Engineer: The target is holo-ACP synthase from Limnobacter: MMNIPRLVGIGCDLVDTQRIEKSMQSLGDPFIRRILTPLEYNEYVVRSSKSWQRGVLFVASRFAAKEALSKALGTGVGEKLSFQDVSVLNLDSGKPVFEFSATWLSRAEHDQLNAEVSLSDTDHLAMAMVVVVRTAQ

The starting minibinder is: MEVSDDELYEALEKIAKFLEDNGFDEDFVDDAVLDIDLYYWRNDISSEALEDVVDFVEDYAEDGDRDLSLEDIRRRLRR

Predicted structure:
């Protein structure tokens, strides 16, 4: 019997980088640590050491990616998907990929889910698009 | 009427100060403020609801009740 991938959902999100910057400036490191996993935070430190704006874009893109993923799954962040359930990492090629926590992966409703993400940005906007499929039924 | 970004951050400063002055630890204060900010990201908050939250937090110390929970704040935002 062939494995037939089934589309679970598609999500996108647009994030105003100035809004992210306001939250970072007003609420500080606790805001950043709420959005980013520890793995992502390590990368954030590297990016922000090069420039503040690179740090803002990094946070904005990960916020957008996680919101888009939540939409693709049909849930809001904080009910079924926490910001801490997933990291958005870059392969050596620069390609963004999701890495899910062991806890998230252990849940039966997440069995055989695969998610792909694409990121794009300008000075003022970060965008993410996510497609979620189930590879086995 | 829905609140602006500036109105939100003014209210968040007041909430943080009230909680800090009344002996709540830094983690609770951070979580309260972050829960409100992230709710605002996804939802409109009316000026009335935000005022209710600020007043609720301010009045807490007079009652001497230490059972204030983040869920109490979240419920008031959803009005």
């Amino acid at each position: 019997m062939m494995n037939i991938p089934r589309l679970v959902g598609i999500g996108c999100d647009l994030v105003d980088t100035q809004r992210i910057e306001k939250s970072m400036q007003s609420l500080g490191d606790p805001f950043i640590r709420r959005i980013l996993t520890p793995l992502e935070y390590n990368e954030y430190v590297v990016r922000s050491s090069k420039s503040w704006q690179r740090g803002v874009l990094f946070v904005a893109s990960r916020f957008a990616a996680k919101e888009a993923l939540s939409k693709a799954l049909g849930t809001g962040v904080g009910e079924k998907l926490s910001f801490q359930d997933v990291s958005v990492l870059n392969l050596d090629s620069g390609k963004p990929v999701f890495e899910f926590s062991a806890t998230w992966l252990s849940r039966a409703e997440h069995d055989q889910l695969n998610a792909e993400v694409s990121l794009s940005d300008t000075d003022h906007l970060a965008m993410a698009m996510v497609v979620v499929v189930r590879t086995a039924q | 009427m829905e609140v602006s970004d500036d109105e939100l951050y003014e209210a968040l400063e007041k909430i943080a100060k009230f909680l800090e002055d009344n002996g709540f630890d830094e983690d609770f204060v951070d979580d309260a403020v972050l829960d409100i900010d992230l709710y605002y990201w996804r939802n409109d908050i009316s000026s009335e609801a935000l005022e209710d939250v600020v007043d609720f937090v301010e009045d807490y110390a007079e009652d001497g009740d230490r059972d204030l929970s983040l869920e109490d704040i979240r419920r008031r935002l959803r009005r």

Analyst: All structures and binding effects here come from computation, not measurement.

Engineer: The first design makes the binder edits Asp5 to Glu, Leu34 to Ile, Asp37 to Ala and Arg42 to Lys. On the target, Asp5 pairs with Lys22, Leu34 lies against Leu27, Pro30, Phe31 and Arg34, Asp37 engages Arg19, Ser23 and Leu27, and Arg42 meets Glu67 and Val77. What happens?

Analyst: Predicted binding is about the same, so the start remains the working design. Glu5 pairs with target Arg19, Lys42 keeps the Glu67 salt bridge, Ile34 loses Leu27, and Ala37 only grazes it. Asp37's polar contacts may be dispensable.

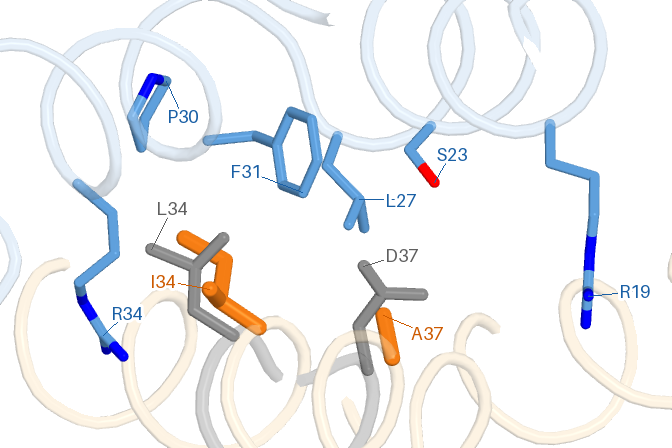
Leu34 to Ile and Asp37 to Ala near target Leu27, Phe31 and Arg34, with old side chains gray, new ones orange and target residues blue. Here and below, any dashes link polar atoms that lie close in one sampled model; the discussion ignores those that don't recur across predictions.

Engineer: What about Tyr9 to Glu with Trp41 to Arg? Tyr9 hydrogen-bonds to target Arg19 and Ser23 and rests on Lys22, Ser26 and Leu27. Trp41 covers target Val15, Arg19, Ile20 and Phe63.

Analyst: The pair is expected to hurt badly, and no reliable bound arrangement emerges. Putting charges where rings cover largely nonpolar surface is probably costly.

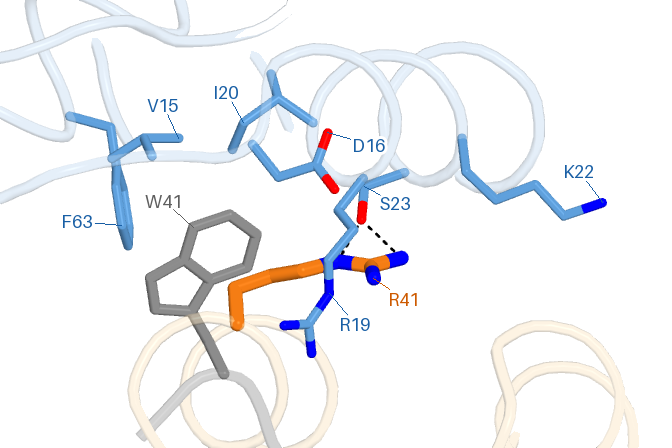
Trp41 to Arg near target Val15, Arg19, Ile20 and Phe63.

Engineer: And Asp6 to Gly with Tyr9 to Trp? Asp6 forms a salt bridge with target Lys22, next to Tyr9's patch.

Analyst: The calculation disfavors them. Gly6 loses the bridge, and Trp9 lies on target Lys22, Ser23, Ser26 and Leu27 without tyrosine's hydrogen bonds. Either loss could matter, and glycine may also loosen the first helix.

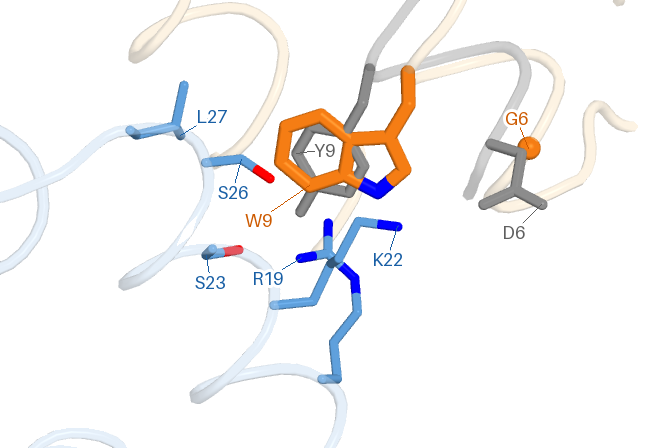
Tyr9 to Trp and Asp6 to Gly beside target Lys22, Ser23 and Leu27.

Engineer: Next come Asp5 to His, Asp6 to Gln, Asp35 to Ala and Leu38 to Phe. Asp5 and Asp6 pair with target Lys22, Asp35 pairs with Arg34, and Leu38 touches Arg34 and Phe83.

Analyst: These are predicted to diminish binding sharply, leaving the placement uncertain. Stripping acids that face positive target residues is a plausible cause, though the larger ring may contribute.

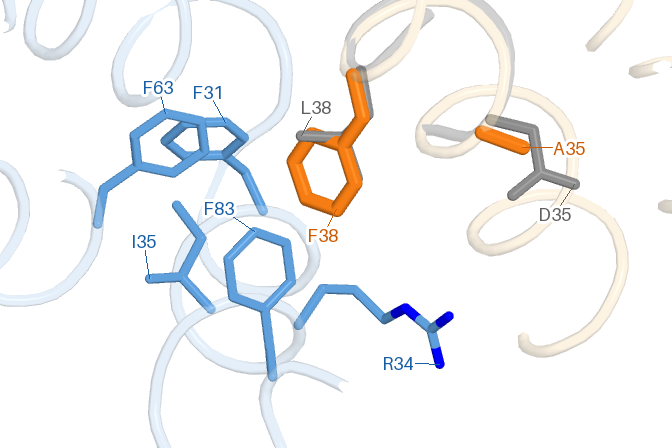
Leu38 to Phe and Asp35 to Ala near target Phe31, Arg34 and Phe83.

Engineer: What does Asp35 to Leu do alone, replacing that partner of target Arg34?

Analyst: It is strongly disfavored by the calculation, with no dependable complex. Leucine cannot form a salt bridge, so the starting design seems to rely on this acid.

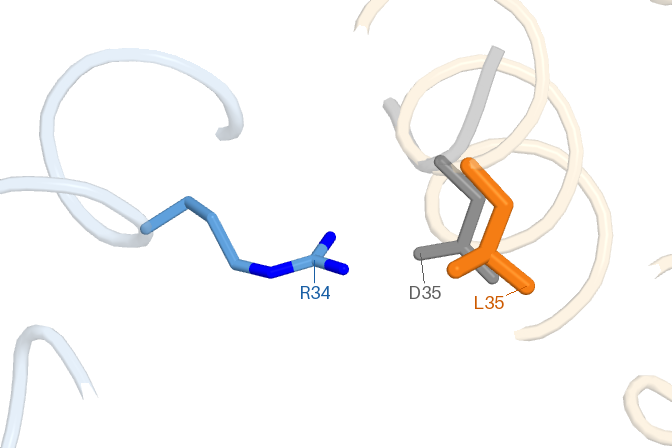
Asp35 to Leu, overlaid on the working design's pose, beside target Arg34.

Engineer: Consider Lys17 to Asp with Leu38 to Glu. Lys17 has no lasting target contact, while Leu38 lies against target Arg34 and Phe83.

Analyst: The prediction hardly moves, and the working design stays. Glu38 forms a salt bridge with target Arg34, which may offset the lost nonpolar packing. Asp17 remains out of contact.

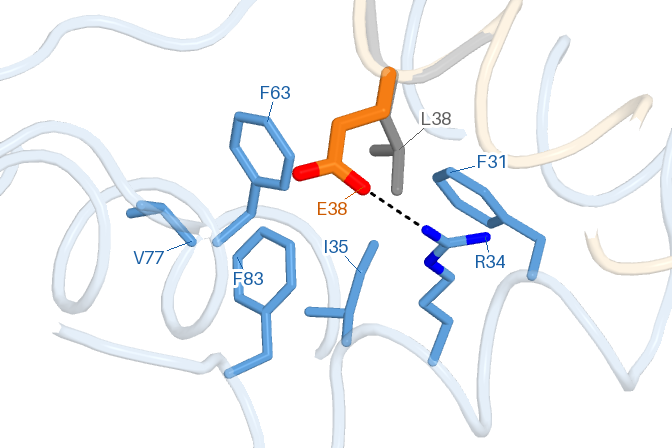
Leu38 to Glu near target Arg34, Phe63 and Phe83.

Engineer: How about Tyr39 to His? That tyrosine makes no consistent contact with the target.

Analyst: It is expected to hurt, and the binder's placement becomes doubtful. Target contacts don't explain this; the tyrosine might support the binder's own fold.

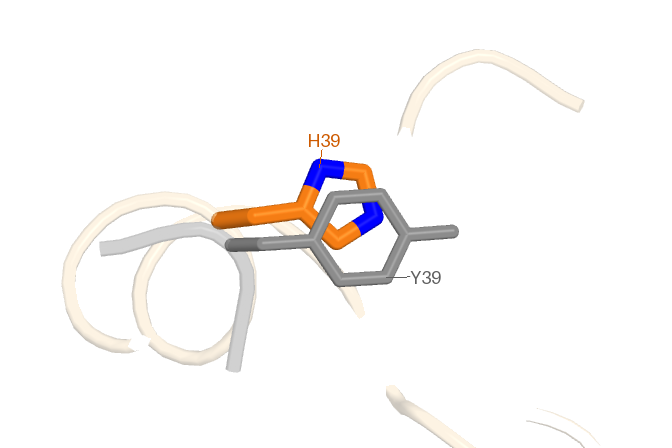
Tyr39 to His, with no target residue near enough to draw.

Engineer: Now take Phe18 to Tyr, Asp37 to Trp, Ser47 to Val and Arg66 to Gly. Of these, only Asp37 holds the target, at Arg19, Ser23 and Leu27.

Analyst: The set is predicted to boost binding and becomes the working design. Trp37 spreads across target Ile20, Ser23, Leu27, Phe31 and Phe63 and hydrogen-bonds to Ser23. Binder Asp27 also engages target Arg34. Covering nonpolar surface with a large ring is a likely benefit, although the other edits, still out of contact, could share the credit.

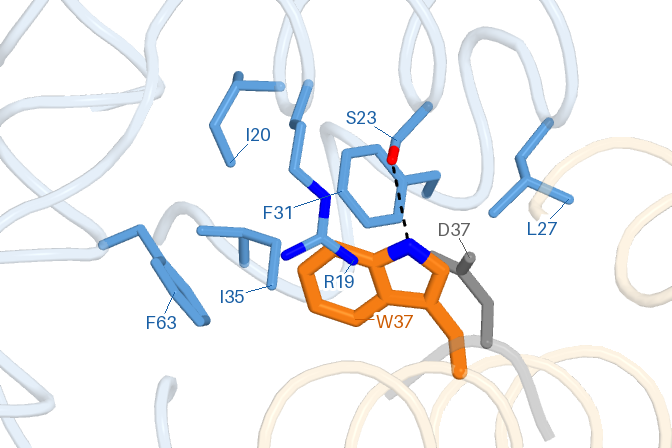
Asp37 to Trp among target Ile20, Ser23, Leu27, Phe31 and Phe63.

Engineer: From there, what of Asp5 to Glu with Glu26 to Lys? Asp5 now leans on target Lys22, and Glu26 just brushes Arg34.

Analyst: Little change is expected, so neither is kept. Glu5 pairs with target Arg19, and Lys26 grazes Pro30. Binder Asp35 replaces Asp27 at target Arg34, suggesting that nearby acids can trade roles.

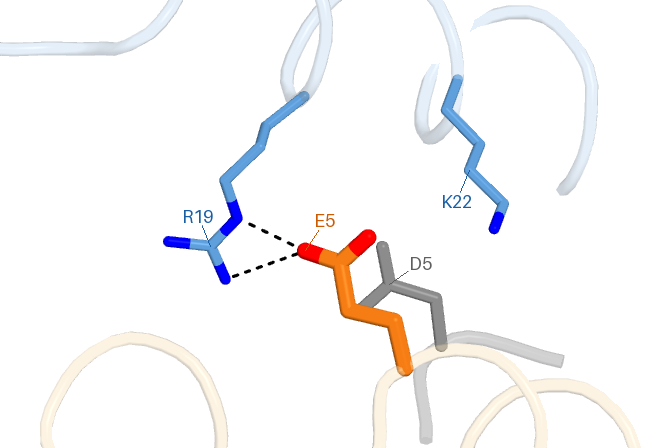
Asp5 to Glu beside target Arg19 and Lys22.

Engineer: And Ser69 to Thr, at a loop position with no regular target contact?

Analyst: The calculation is essentially indifferent, and Ser69 stays. Threonine makes no lasting contact either, as might be expected of a small change outside the interface.

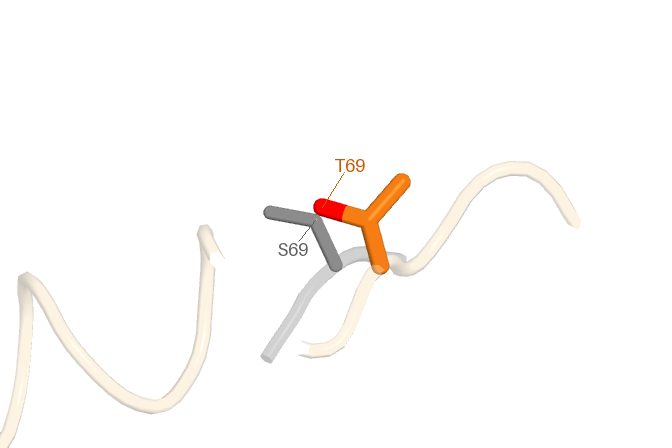
Ser69 to Thr, with no target residue close enough to show.

Engineer: Asp31 forms a salt bridge with target Arg34. What does Asp31 to Ser do?

Analyst: Predicted binding holds about level, and the edit isn't carried forward. Ser31 scarcely reaches target Arg34 and binder Asp27 lets go too, but Asp35 pairs with it, probably compensating.

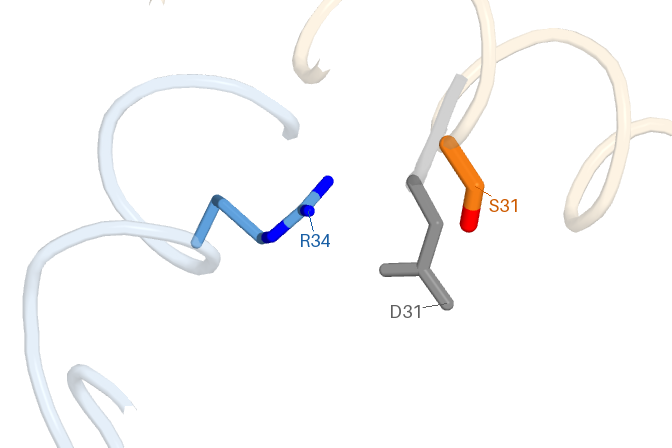
Asp31 to Ser beside target Arg34.

Engineer: Suppose we combine Asp31 to Ala with Leu38 to Val. Asp31 has that same bridge, and Leu38 now sits against target Phe63 and Phe83.

Analyst: That is expected to hurt. Ala31 loses the bridge, and Val38 keeps target Phe83 but not Phe63. Since serine is tolerated at 31, the shorter valine is the likelier cause, though it isn't isolated.

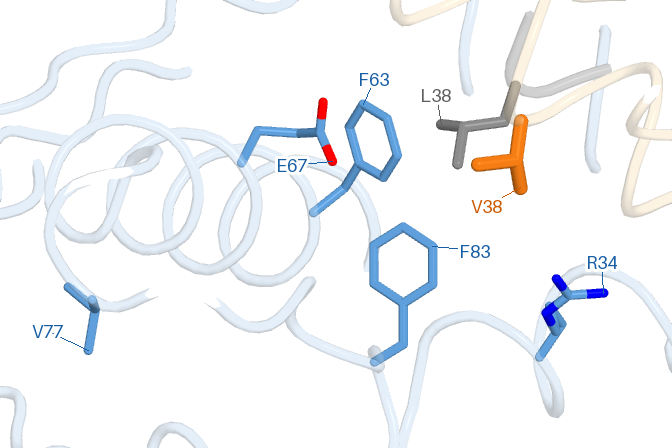
Leu38 to Val near target Phe63 and Phe83.

Engineer: What about Leu12 to Trp, Leu38 to Phe, Trp41 to Ile and Arg42 to Ile? On the target, Leu12 skims Leu27, Leu38 meets Phe63 and Phe83, Trp41 covers Val15, Arg19, Ile20 and Phe63, and Arg42 pairs with Glu67.

Analyst: The calculation heavily disfavors this design and gives no trustworthy placement. Reshaping the nonpolar contacts while removing a salt bridge probably spoils the fit, but no single edit can be blamed.

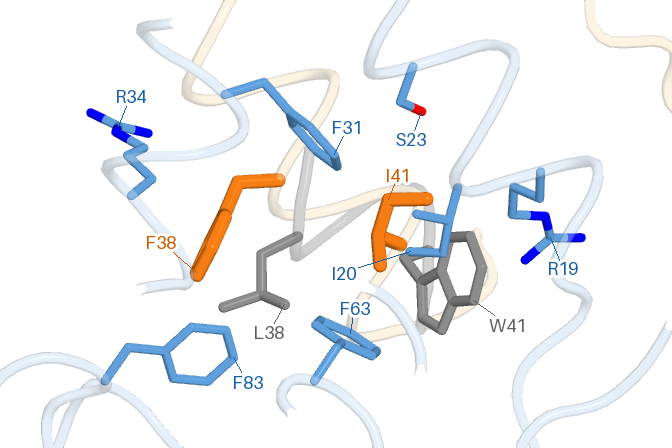
Trp41 to Ile and Leu38 to Phe near target Ile20, Phe63 and Phe83.

Engineer: And Trp41 to Ile with only Asp30 to Tyr? Trp41 covers that same patch, and Asp30 rests against target Arg34.

Analyst: They are predicted to diminish binding greatly. Tyr30 lies on target Pro30, while Ile41 retains only Arg19, abandoning Val15, Ile20 and Phe63. Isoleucine seems too small for this patch. Every replacement of Trp41 so far has fared badly, though always alongside other edits.

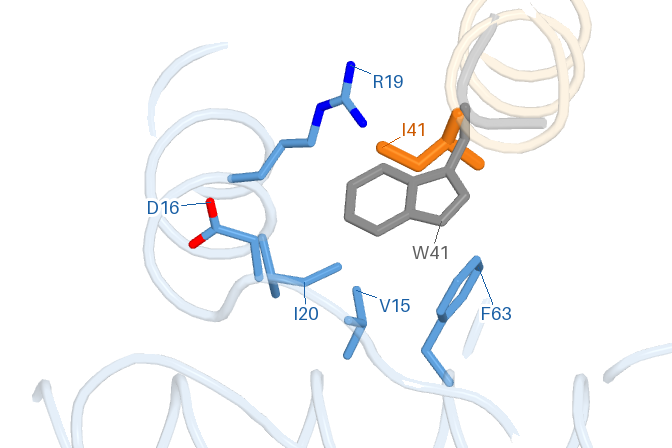
Trp41 to Ile near target Val15, Arg19, Ile20 and Phe63.

Engineer: What does Tyr9 to Leu do? The tyrosine lies along target Lys22, Ser23, Ser26 and Leu27, with a hydrogen bond to Ser23.

Analyst: It is expected to help, and joins the working design. Leu9 covers the same residues without the hydrogen bond. Binder Glu13 now hydrogen-bonds to target Ser26, and binder Val33 meets target Leu27. A compact nonpolar side chain may let its neighbors settle closer.

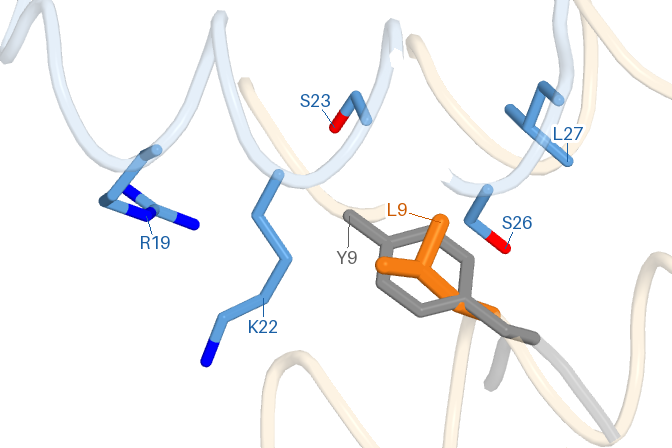
Tyr9 to Leu against target Lys22, Ser23, Ser26 and Leu27.

Engineer: Next are Asp5 to His and Leu38 to Met. Asp5 currently pairs with target Arg19, and Leu38 touches Phe63 and Phe83.

Analyst: This design is strongly disfavored by the calculation. Met38 keeps both target rings, while His5 touches Arg19 and hydrogen-bonds to Ser23 but forms no salt bridge. Binder Asp27 also releases target Arg34. The missing charge at 5 is a suspect, as glutamate is tolerated there, but methionine may contribute.

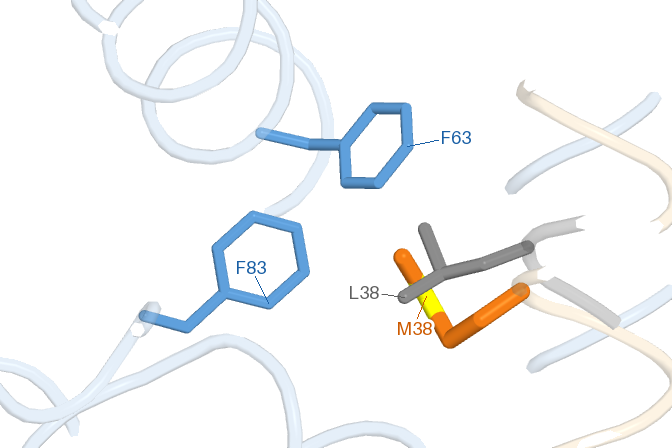
Leu38 to Met beside target Phe63 and Phe83.

Engineer: How do Leu9 to Asp and Leu38 to Phe fare? Leu9 covers target Lys22, Ser23, Ser26 and Leu27, and Leu38 meets Phe63 and Phe83.

Analyst: They are predicted to diminish binding. Asp9 trades its packing for salt bridges with target Arg19 and Lys22, and binder Leu12 and Glu13 lose their holds on target Leu27 and Ser26. Phe38 additionally reaches target Phe31, Arg34 and Ile35. These gains apparently don't repay the lost packing around 9, or the ring itself fits poorly.

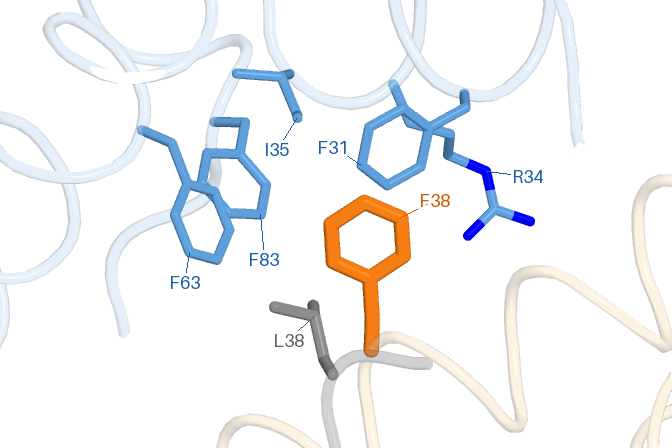
Leu38 to Phe among target Phe31, Arg34, Ile35, Phe63 and Phe83.

Engineer: What about Lys14 to Arg with Tyr40 to Asn? Lys14 has no persistent target contact, and Tyr40 only grazes target Arg19.

Analyst: The calculation favors the pair, and both are kept. Arg14 stays out of contact and Asn40 still only brushes target Arg19. Binder Asp5 rests more closely on Arg19, and Asp30 shifts from target Arg34 to Pro30. Such small changes don't clearly explain the gain.

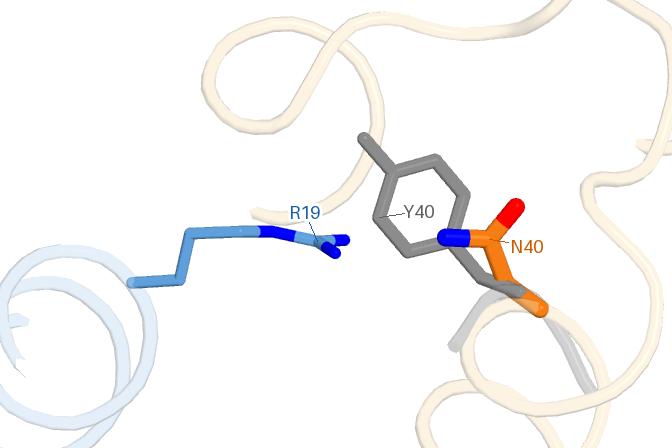
Tyr40 to Asn beside target Arg19.

Engineer: Which design is best overall?

Analyst: That last one, which is predicted to bind far better than the start and has a confidently modelled interface. It carries Tyr9 to Leu, Lys14 to Arg, Phe18 to Tyr, Asp37 to Trp, Tyr40 to Asn, Ser47 to Val and Arg66 to Gly.

Its sequence is: MEVSDDELLEALERIAKYLEDNGFDEDFVDDAVLDIWLYNWRNDISVEALEDVVDFVEDYAEDGDGDLSLEDIRRRLRR

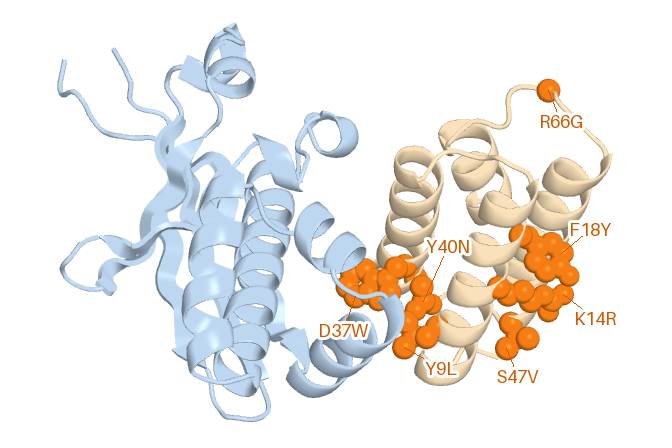
The whole final complex, with the target pale blue, the binder pale orange and side chains that differ from the start as orange spheres.

Engineer: So what does this target want from a binder?

Analyst: The predictions favor a nonpolar center on the binder's second helix. Trp37 and Trp41 together cover target Val15, Ile20, Phe31 and Phe63, while Leu34 and Leu38 pack around Phe83. On the first helix they favor leucine at 9, against the target stretch from Lys22 to Leu27.

Around that center they favor complementary charges: binder acids at 5 and 6 for target Arg19 and Lys22, acids among 27, 31 and 35 for target Arg34, and a positive side chain at 42 for target Glu67.

They argue against Leu at 35 and His at 39, each disfavored alone in the starting design. Less certainly, because the edits come in groups, they argue against replacing Trp41, putting an acid or Trp at 9, removing the acids at 5 and 6, and using Val, Met or Phe at 38.